# Tuning an antibody against HPr

The target is the phosphocarrier protein HPr from Eubacteriales: MKEFTYQIREQNGIHARPAAQLVKEAQKFSSDLTVEKDGRSANLKKLFALMALNVRCGDKVVLSVSGPDEQNAMQSLKTFFQEYL

The starting antibody Fv, numbered sequentially along each chain: VH: EVQLVQSGAEVKKPGASVKVSCKASGYTFADYWMYWVRQAPGQGLEWIGEILPVIGWTNFNEKFKSRATLTVDTSTSTAYLELSSLRSEDTAVYYCARPSPDDYWGQGTLVTVSS VL: DIQMTQSPSSLSASVGDRVTITCKASQNVHLYLAWFQQKPGKAPKGLIYSASNLQSGVPSRFSGSGSGTDFTLTISSLQPEDFATYYCQQSFYLPWTFGQGTKVEIK

Folding the sequences together gives this model.
Amino acid sequence: MKEFTYQIREQNGIHARPAAQLVKEAQKFSSDLTVEKDGRSANLKKLFALMALNVRCGDKVVLSVSGPDEQNAMQSLKTFFQEYL
Amino acid sequence: EVQLVQSGAEVKKPGASVKVSCKASGYTFADYWMYWVRQAPGQGLEWIGEILPVIGWTNFNEKFKSRATLTVDTSTSTAYLELSSLRSEDTAVYYCARPSPDDYWGQGTLVTVSS
Amino acid sequence: DIQMTQSPSSLSASVGDRVTITCKASQNVHLYLAWFQQKPGKAPKGLIYSASNLQSGVPSRFSGSGSGTDFTLTISSLQPEDFATYYCQQSFYLPWTFGQGTKVEIK
Repeated sequence: MKEFTYQIREQNGIHARPAAQLVKEAQKFSSDLTVEKDGRSANLKKLFALMALNVRCGDKVVLSVSGPDEQNAMQSLKTFFQEYL
Repeated sequence: EVQLVQSGAEVKKPGASVKVSCKASGYTFADYWMYWVRQAPGQGLEWIGEILPVIGWTNFNEKFKSRATLTVDTSTSTAYLELSSLRSEDTAVYYCARPSPDDYWGQGTLVTVSS
Repeated sequence: DIQMTQSPSSLSASVGDRVTITCKASQNVHLYLAWFQQKPGKAPKGLIYSASNLQSGVPSRFSGSGSGTDFTLTISSLQPEDFATYYCQQSFYLPWTFGQGTKVEIK
């Protein structure tokens, strides 16, 4: 399992556009990929679960990845968050 | 088990339109991106575009963007590709697919465009 | 569009041979490279995703390696059922693009 903590910089947080793209990135991997905010977590492969977290600018989130392709999956998630969120 | 079952073969004249269906089962259809590719006889694979069913958001290969339409009906778990203004070079097998790592493909739909 | 160039375009090999197919991307696609097998009249079947991860149910004689622009699919000991056409595909840039294919025939 791998973890990564990140503070959201995107003005509108994880809104519909970045959420749909993040879901597409997550669906490329077989690992379990989750994001956690304030003790609540969401499966990154499910758009409505992700949006229900209501992640906003300034929120700190923890990304967790566990599975057979976790190394590549974490690298992809880090790149996405750093570039777009 | 995941299945993608496509509509049957079509024969069309130049200038017509075709609408290929892809019925999904065995997973939550609305949640997963689906993409479409085609393969002309004896040729390689060409990506047409993709759709996220839950919100209907699409991306297209610019080559097809003016003639291709991707839609879904989530109540029947069915995706559709419509290609208009058909030409003979649009003769191909058209596939729907779910992206890796769960590699699921429809069986393909042959569309033949001839006068 | 990112051009994907496979080498060779075709090859003949015997059962038991080690087969190597290469794929070169015109720009850096990182690890976003998949390999597919296709038999006549059938849909493509995924073998490798993310450059080196074996799809579920794919025999361990298949392996993938590489990153960036240069990728390799290897079949360590060719079997009769492996005679097919093989495609690489990048998924980093839209549109997603495929290599032209490599046909593997029995000698």

All structures and binding outcomes here are computed predictions, not measurements.

## Light-chain Y49R

Q: Light-chain Y49, in the framework, hydrogen-bonds to target S30 and D69. Is Y49R predicted to be a better, worse or equivalent binder?

A: Far worse, with no reliable pose. Arginine could complement target D69's charge, but apparently cannot replace the tyrosine.

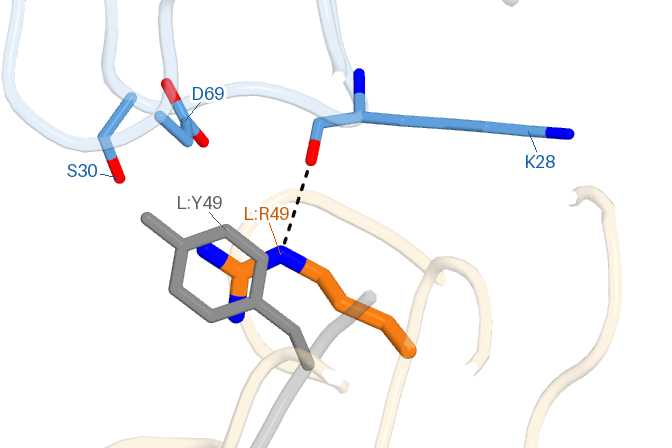
Light-chain Y49R near target K28, S30 and D69, with the old side chain gray, the new orange and target residues blue. Here and below, any dashes link polar atoms that lie close in one sampled model; the description keeps to bonds found in a majority of the models.

## Heavy-chain Y32F; light-chain N53K

Q: Heavy-chain Y32 rests against target Q27; light-chain N53 hydrogen-bonds to target N72. True or false: these changes weaken binding.

A: False; predicted binding barely shifts, and neither is kept. Phenylalanine still meets Q27, suggesting the hydroxyl is dispensable, while lysine trades N72 for target D69.

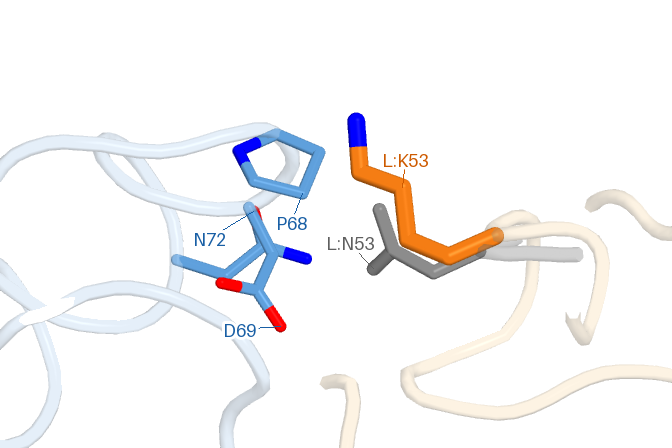
Light-chain N53K near target P68, D69 and N72.

## Heavy-chain T28D, V54L, S100Y; light-chain Y49K

Q: Heavy-chain T28 lacks steady contacts, V54 touches target L47 and F48, and heavy-chain S100 grazes target Q27 and K28. Light-chain Y49 bonds to target S30 and D69. Would this variant beat the best design so far?

A: Probably not; it is predicted to fall far short. No dependable pose emerges, and losing Y49 is one suspect.

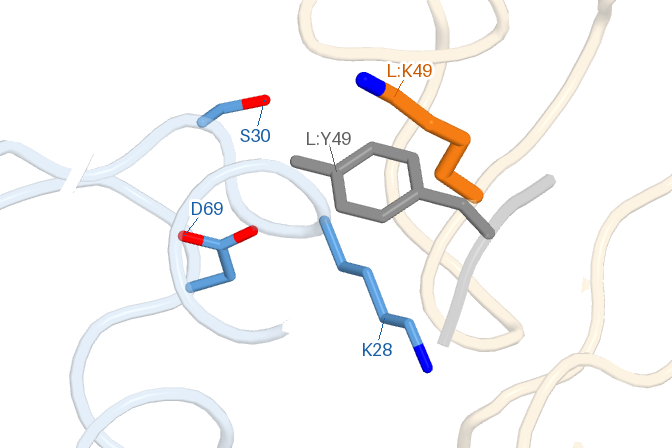
Light-chain Y49K near target K28, S30 and D69.

## Heavy-chain T28S, Y32R; light-chain Y49F, L94Y

Q: Heavy-chain T28 has no steady partner, and Y32 meets target Q27. Light-chain Y49 bonds to target S30 and D69; light-chain L94 grazes target K24. Evaluate these changes: better, worse or equivalent?

A: Far worse in prediction. Without a trustworthy pose, contacts cannot identify the cause.

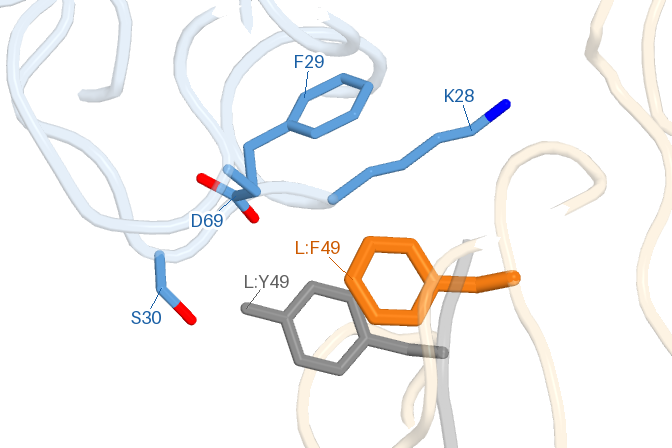
Light-chain Y49F near target K28, F29, S30 and D69.

## Heavy-chain S100H

Q: Heavy-chain S100, in CDR-H3, skims target Q27 and K28. True or false: S100H weakens binding.

A: False; modelled binding hardly moves, so serine stays. Histidine settles against K28, a contact that seems to add little.

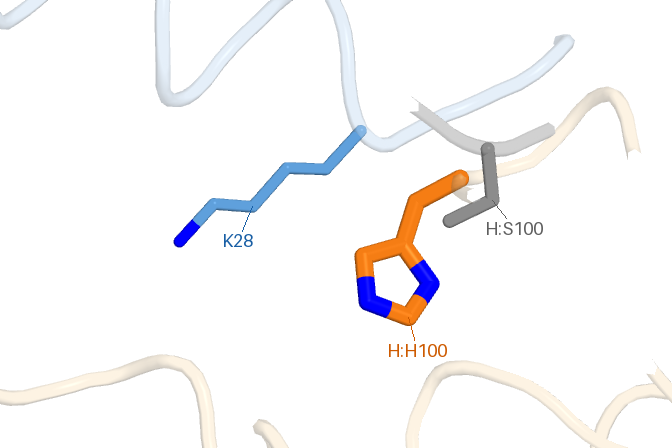
Heavy-chain S100H beside target K28.

## Light-chain L94Y

Q: Light-chain L94, in CDR-L3, scarcely reaches target K24. If built, would L94Y beat the best design so far?

A: Most likely, yes: the predicted gain is large, and L94Y carries forward. Tyrosine hydrogen-bonds to K24, probably because its length and hydroxyl offer the lysine a polar partner that leucine cannot.

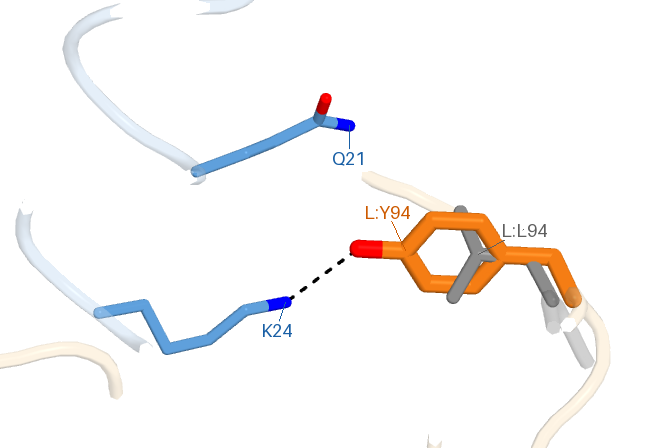
Light-chain L94Y near target Q21 and K24, with the old binder overlaid on the new pose.

## Heavy-chain P99L

Q: Heavy-chain P99, in CDR-H3, makes no lasting target contact. Is P99L better, worse or equivalent?

A: Predicted to be equivalent, so proline stays. Leucine only brushes target Q27, probably too lightly to matter.

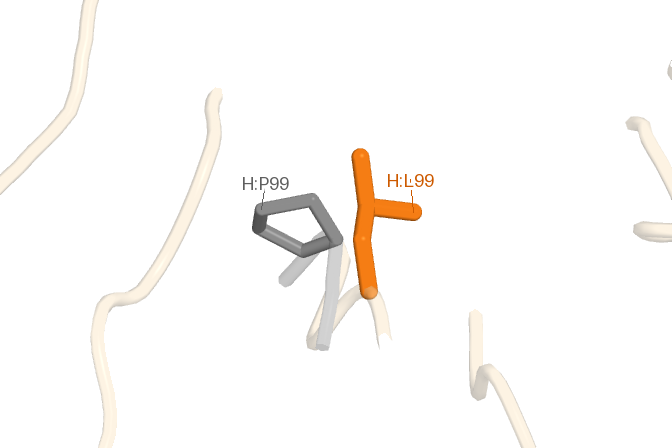
Heavy-chain P99L, with no target residue close enough to draw.

## Heavy-chain V54L; light-chain H30Y

Q: Heavy-chain V54 (CDR-H2) now touches target F48, and light-chain H30 (CDR-L1) touches target T79. True or false: these changes weaken binding.

A: False; predicted binding strengthens, and both are kept. Leucine spans the target's hydrophobic L47 and F48. Tyrosine retains T79 and adds packing and a hydrogen bond with target E83. Longer reach may help at either site.

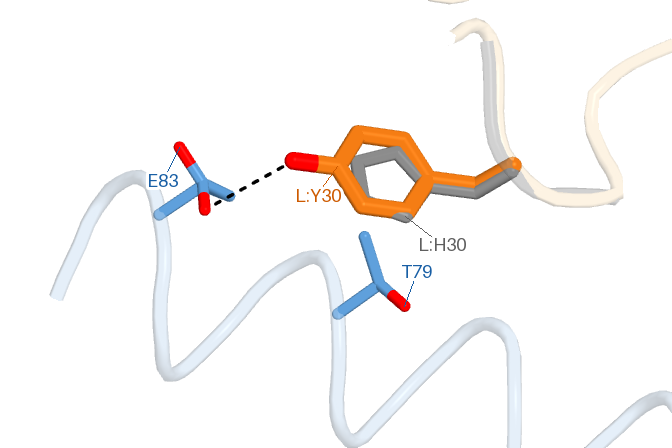
Light-chain H30Y near target T79 and E83.

## Light-chain Y32L

Q: Light-chain Y32, in CDR-L1, lies against target E25, S76 and T79, hydrogen-bonding to S76's backbone. Would Y32L beat the best design so far?

A: Probably not; predicted binding falls sharply. Leucine makes only glancing contacts, suggesting that bridging these helical residues takes tyrosine's ring and hydroxyl.

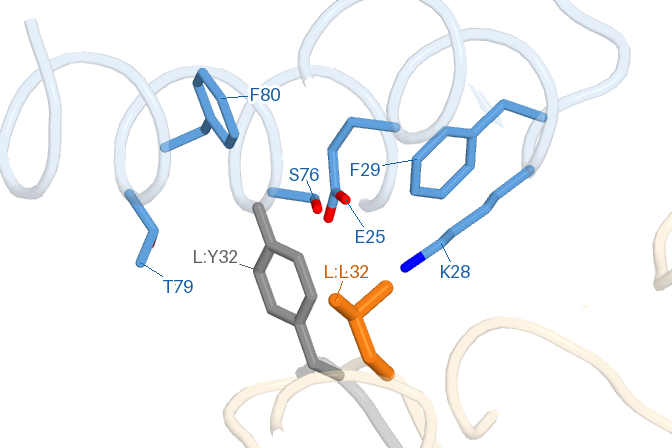
Light-chain Y32L near target E25, K28, S76 and T79.

## Heavy-chain D31S; light-chain S52L, F92V, Y94R

Q: Heavy-chain D31 forms a salt bridge with target K46. Light-chain S52 and Y94 hydrogen-bond to target N72 and K24 respectively; light-chain F92 covers target T79, E83 and Y84. Is the variant better, worse or equivalent?

A: Predicted far worse, with no credible pose. Arginine may repel K24, but the other changes also remove interacting groups.

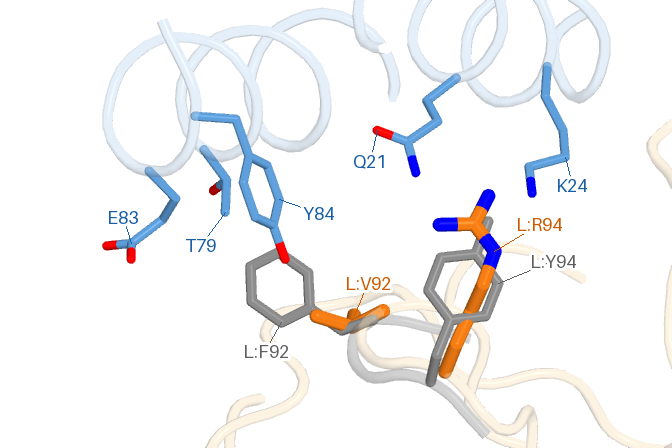
Light-chain Y94R and F92V overlaid on the earlier pose, near target K24, T79, E83 and Y84.

## Heavy-chain W33F, W57Y; light-chain S52N, S91D

Q: Heavy-chain W33 contacts target A20 and K24; heavy-chain W57 contacts target R17 and A20. Light-chain S52 and S91 hydrogen-bond to target N72 and K28 respectively. True or false: these changes weaken binding.

A: False; modelled binding is stronger, and all four carry forward. Heavy-chain F33 keeps the packing without tryptophan's bond to A20's backbone, and heavy-chain Y57 adds hydrogen bonds to target R17 and Q21. Light-chain N52 still bonds to N72, while light-chain D91 forms a salt bridge with K28 despite the target's acidic E25 nearby. The new polar pairings plausibly help, though none is tested alone.

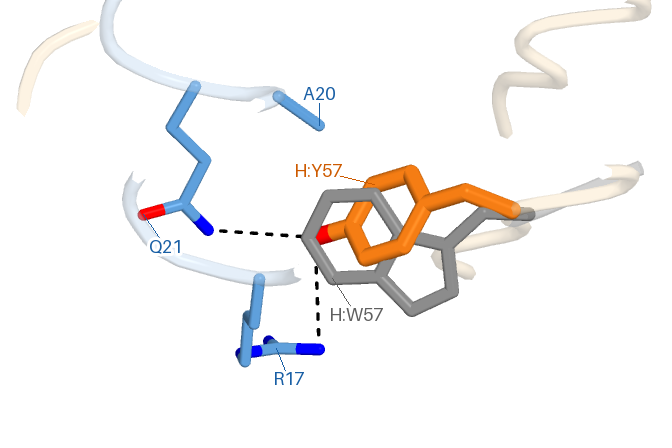
Heavy-chain W57Y near target R17, A20 and Q21.

## Heavy-chain F33W; light-chain Y32N

Q: Heavy-chain F33 meets target A20 and K24; light-chain Y32 meets target E25, S76 and T79. Would this pair of changes beat the best design so far?

A: Probably not; it is predicted to fall short. Tryptophan regains its bond to A20's backbone, but the short asparagine only skims target E25 and K28, the likelier source of harm.

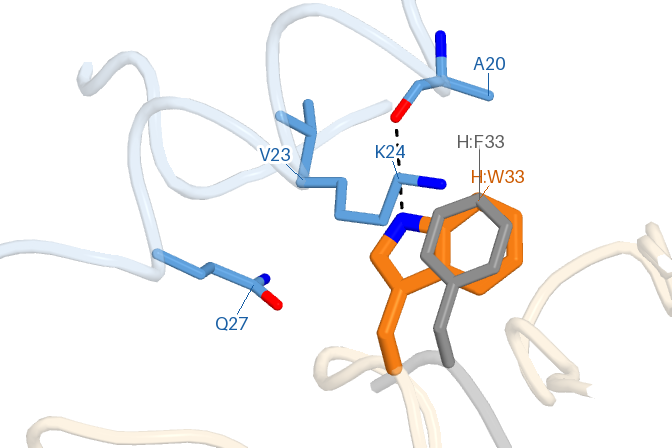
Heavy-chain F33W near target A20, K24 and Q27.

## Heavy-chain F33Y, Y35W; light-chain Y32R, F92M

Q: Heavy-chain F33 contacts target A20 and K24, and heavy-chain Y35 grazes that lysine. Light-chain Y32 covers target E25, S76 and T79; light-chain F92 covers target T79, E83 and Y84. Better, worse or equivalent?

A: Far worse, by prediction. Arginine pairs with E25 but approaches the target's positive K28, and methionine keeps only faint contacts. The new tyrosine bonds to A20's backbone; tryptophan finds no steady partner. Lost aromatic packing may outweigh the gains.

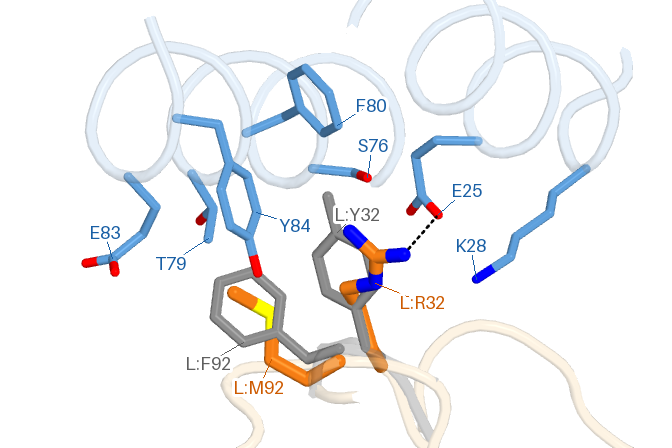
Light-chain Y32R and F92M near target E25, K28, T79, E83 and Y84.

## Heavy-chain Y32Q; light-chain N53D

Q: Heavy-chain Y32 leans on target Q27; light-chain N53 bonds to target N72. True or false: these changes weaken binding.

A: True; predicted binding is much weaker. Glutamine hardly meets Q27, and aspartate keeps the N72 bond but sits near the target's negative D69. Lost packing, repulsion or both could be responsible.

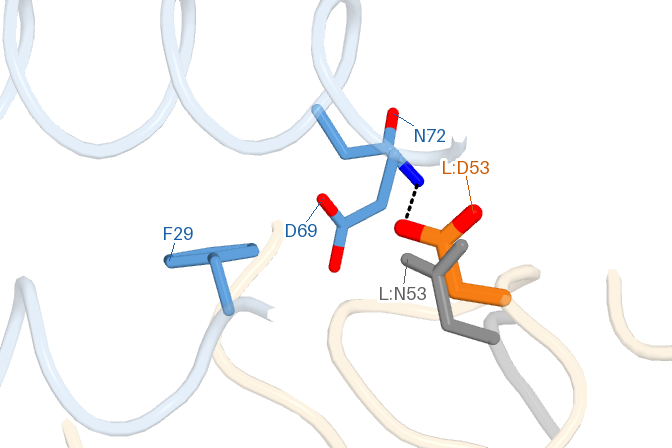
Light-chain N53D near target F29, D69 and N72.

## Heavy-chain S100G; light-chain Y30H, N53F, W96A

Q: Heavy-chain S100 contacts target Q27 and K28. Light-chain Y30 and N53 bond to target E83 and N72 respectively; light-chain W96 brushes target K24. Would this variant beat the best design so far?

A: Probably not; computed binding is weaker. Glycine and alanine make little contact, histidine retains only target T79, and phenylalanine rests on target P68 and D69. The two lost hydrogen bonds may contribute.

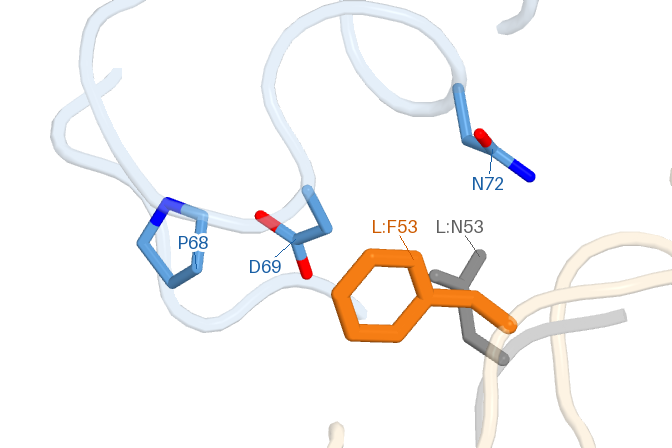
Light-chain N53F near target P68, D69 and N72.

## Heavy-chain D31R, E50D; light-chain Y30H, Y49F

Q: Heavy-chain D31 and E50 form salt bridges with target K46 and K24 respectively; light-chain Y30 and Y49 hydrogen-bond to target E83 and D69. Evaluate these changes: better, worse or equivalent?

A: Predicted far worse. All four interactions disappear, although both new rings retain some packing. This suggests that polar partners matter, without showing which matters most.

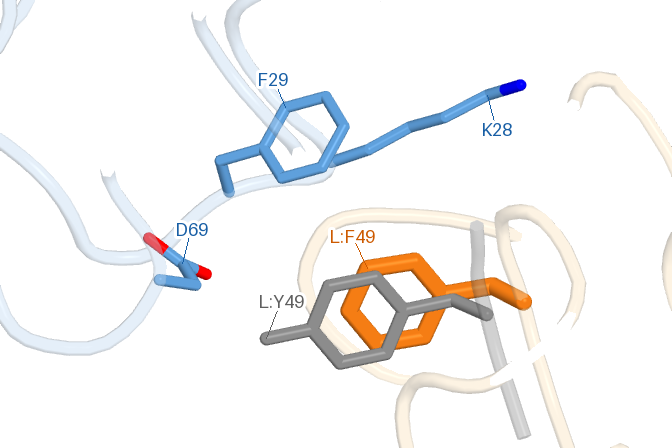
Light-chain Y49F near target K28, F29 and D69.

## Light-chain Y30D

Q: Light-chain Y30 lies across target T79 and E83, hydrogen-bonding to the latter. True or false: Y30D weakens binding.

A: True; modelled binding drops steeply. Aspartate bonds to T79 but loses E83, for which it is probably too short and unfavorably charged.

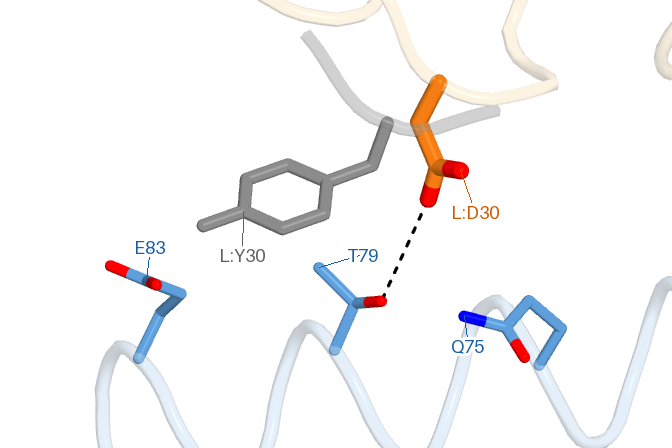
Light-chain Y30D near target Q75, T79 and E83.

## Heavy-chain F33Q

Q: Heavy-chain F33, in CDR-H1, presses against target A20 and K24. If built, would F33Q beat the best design so far?

A: Probably not; it is expected to fall far short. Glutamine touches K24 and bonds to A20's backbone, but packing against A20 and heavy-chain E50's salt bridge with K24 both vanish. A ring seems more valuable here than that hydrogen bond.

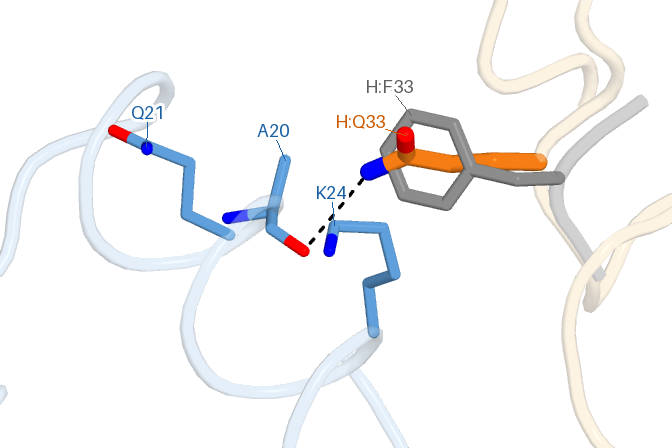
Heavy-chain F33Q near target A20, Q21 and K24.

## What HPr wants from a binder

The best design overall combines heavy-chain W33F, V54L and W57Y with light-chain H30Y, S52N, S91D and L94Y, and is predicted to bind far better than the start.

Its sequence: VH: EVQLVQSGAEVKKPGASVKVSCKASGYTFADYFMYWVRQAPGQGLEWIGEILPLIGYTNFNEKFKSRATLTVDTSTSTAYLELSSLRSEDTAVYYCARPSPDDYWGQGTLVTVSS VL: DIQMTQSPSSLSASVGDRVTITCKASQNVYLYLAWFQQKPGKAPKGLIYSANNLQSGVPSRFSGSGSGTDFTLTISSLQPEDFATYYCQQDFYYPWTFGQGTKVEIK

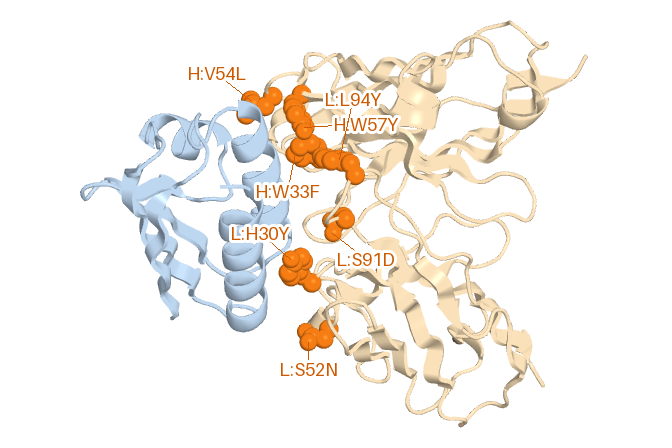
The final complex, with the target pale blue, the binder pale orange and changed side chains as orange spheres.

The predictions favor aromatic packing against HPr's helices, edged with hydrogen bonds. Single changes give the clearest support to tyrosines at light-chain 30, 32, 49 and 94 and an aromatic ring at heavy-chain 33.

Grouped changes more tentatively favor leucine at heavy-chain 54 for the target's L47 and F48, tyrosine at heavy-chain 57, and rings at heavy-chain 32 and light-chain 92. Acids at heavy-chain 31, heavy-chain 50 and light-chain 91 appear to suit target K46, K24 and K28 respectively.

The predictions argue against swapping the key rings for small or flexible side chains, even ones that gain a polar contact. They also caution against acids at light-chain 30 and possibly 53, which face target E83 and D69.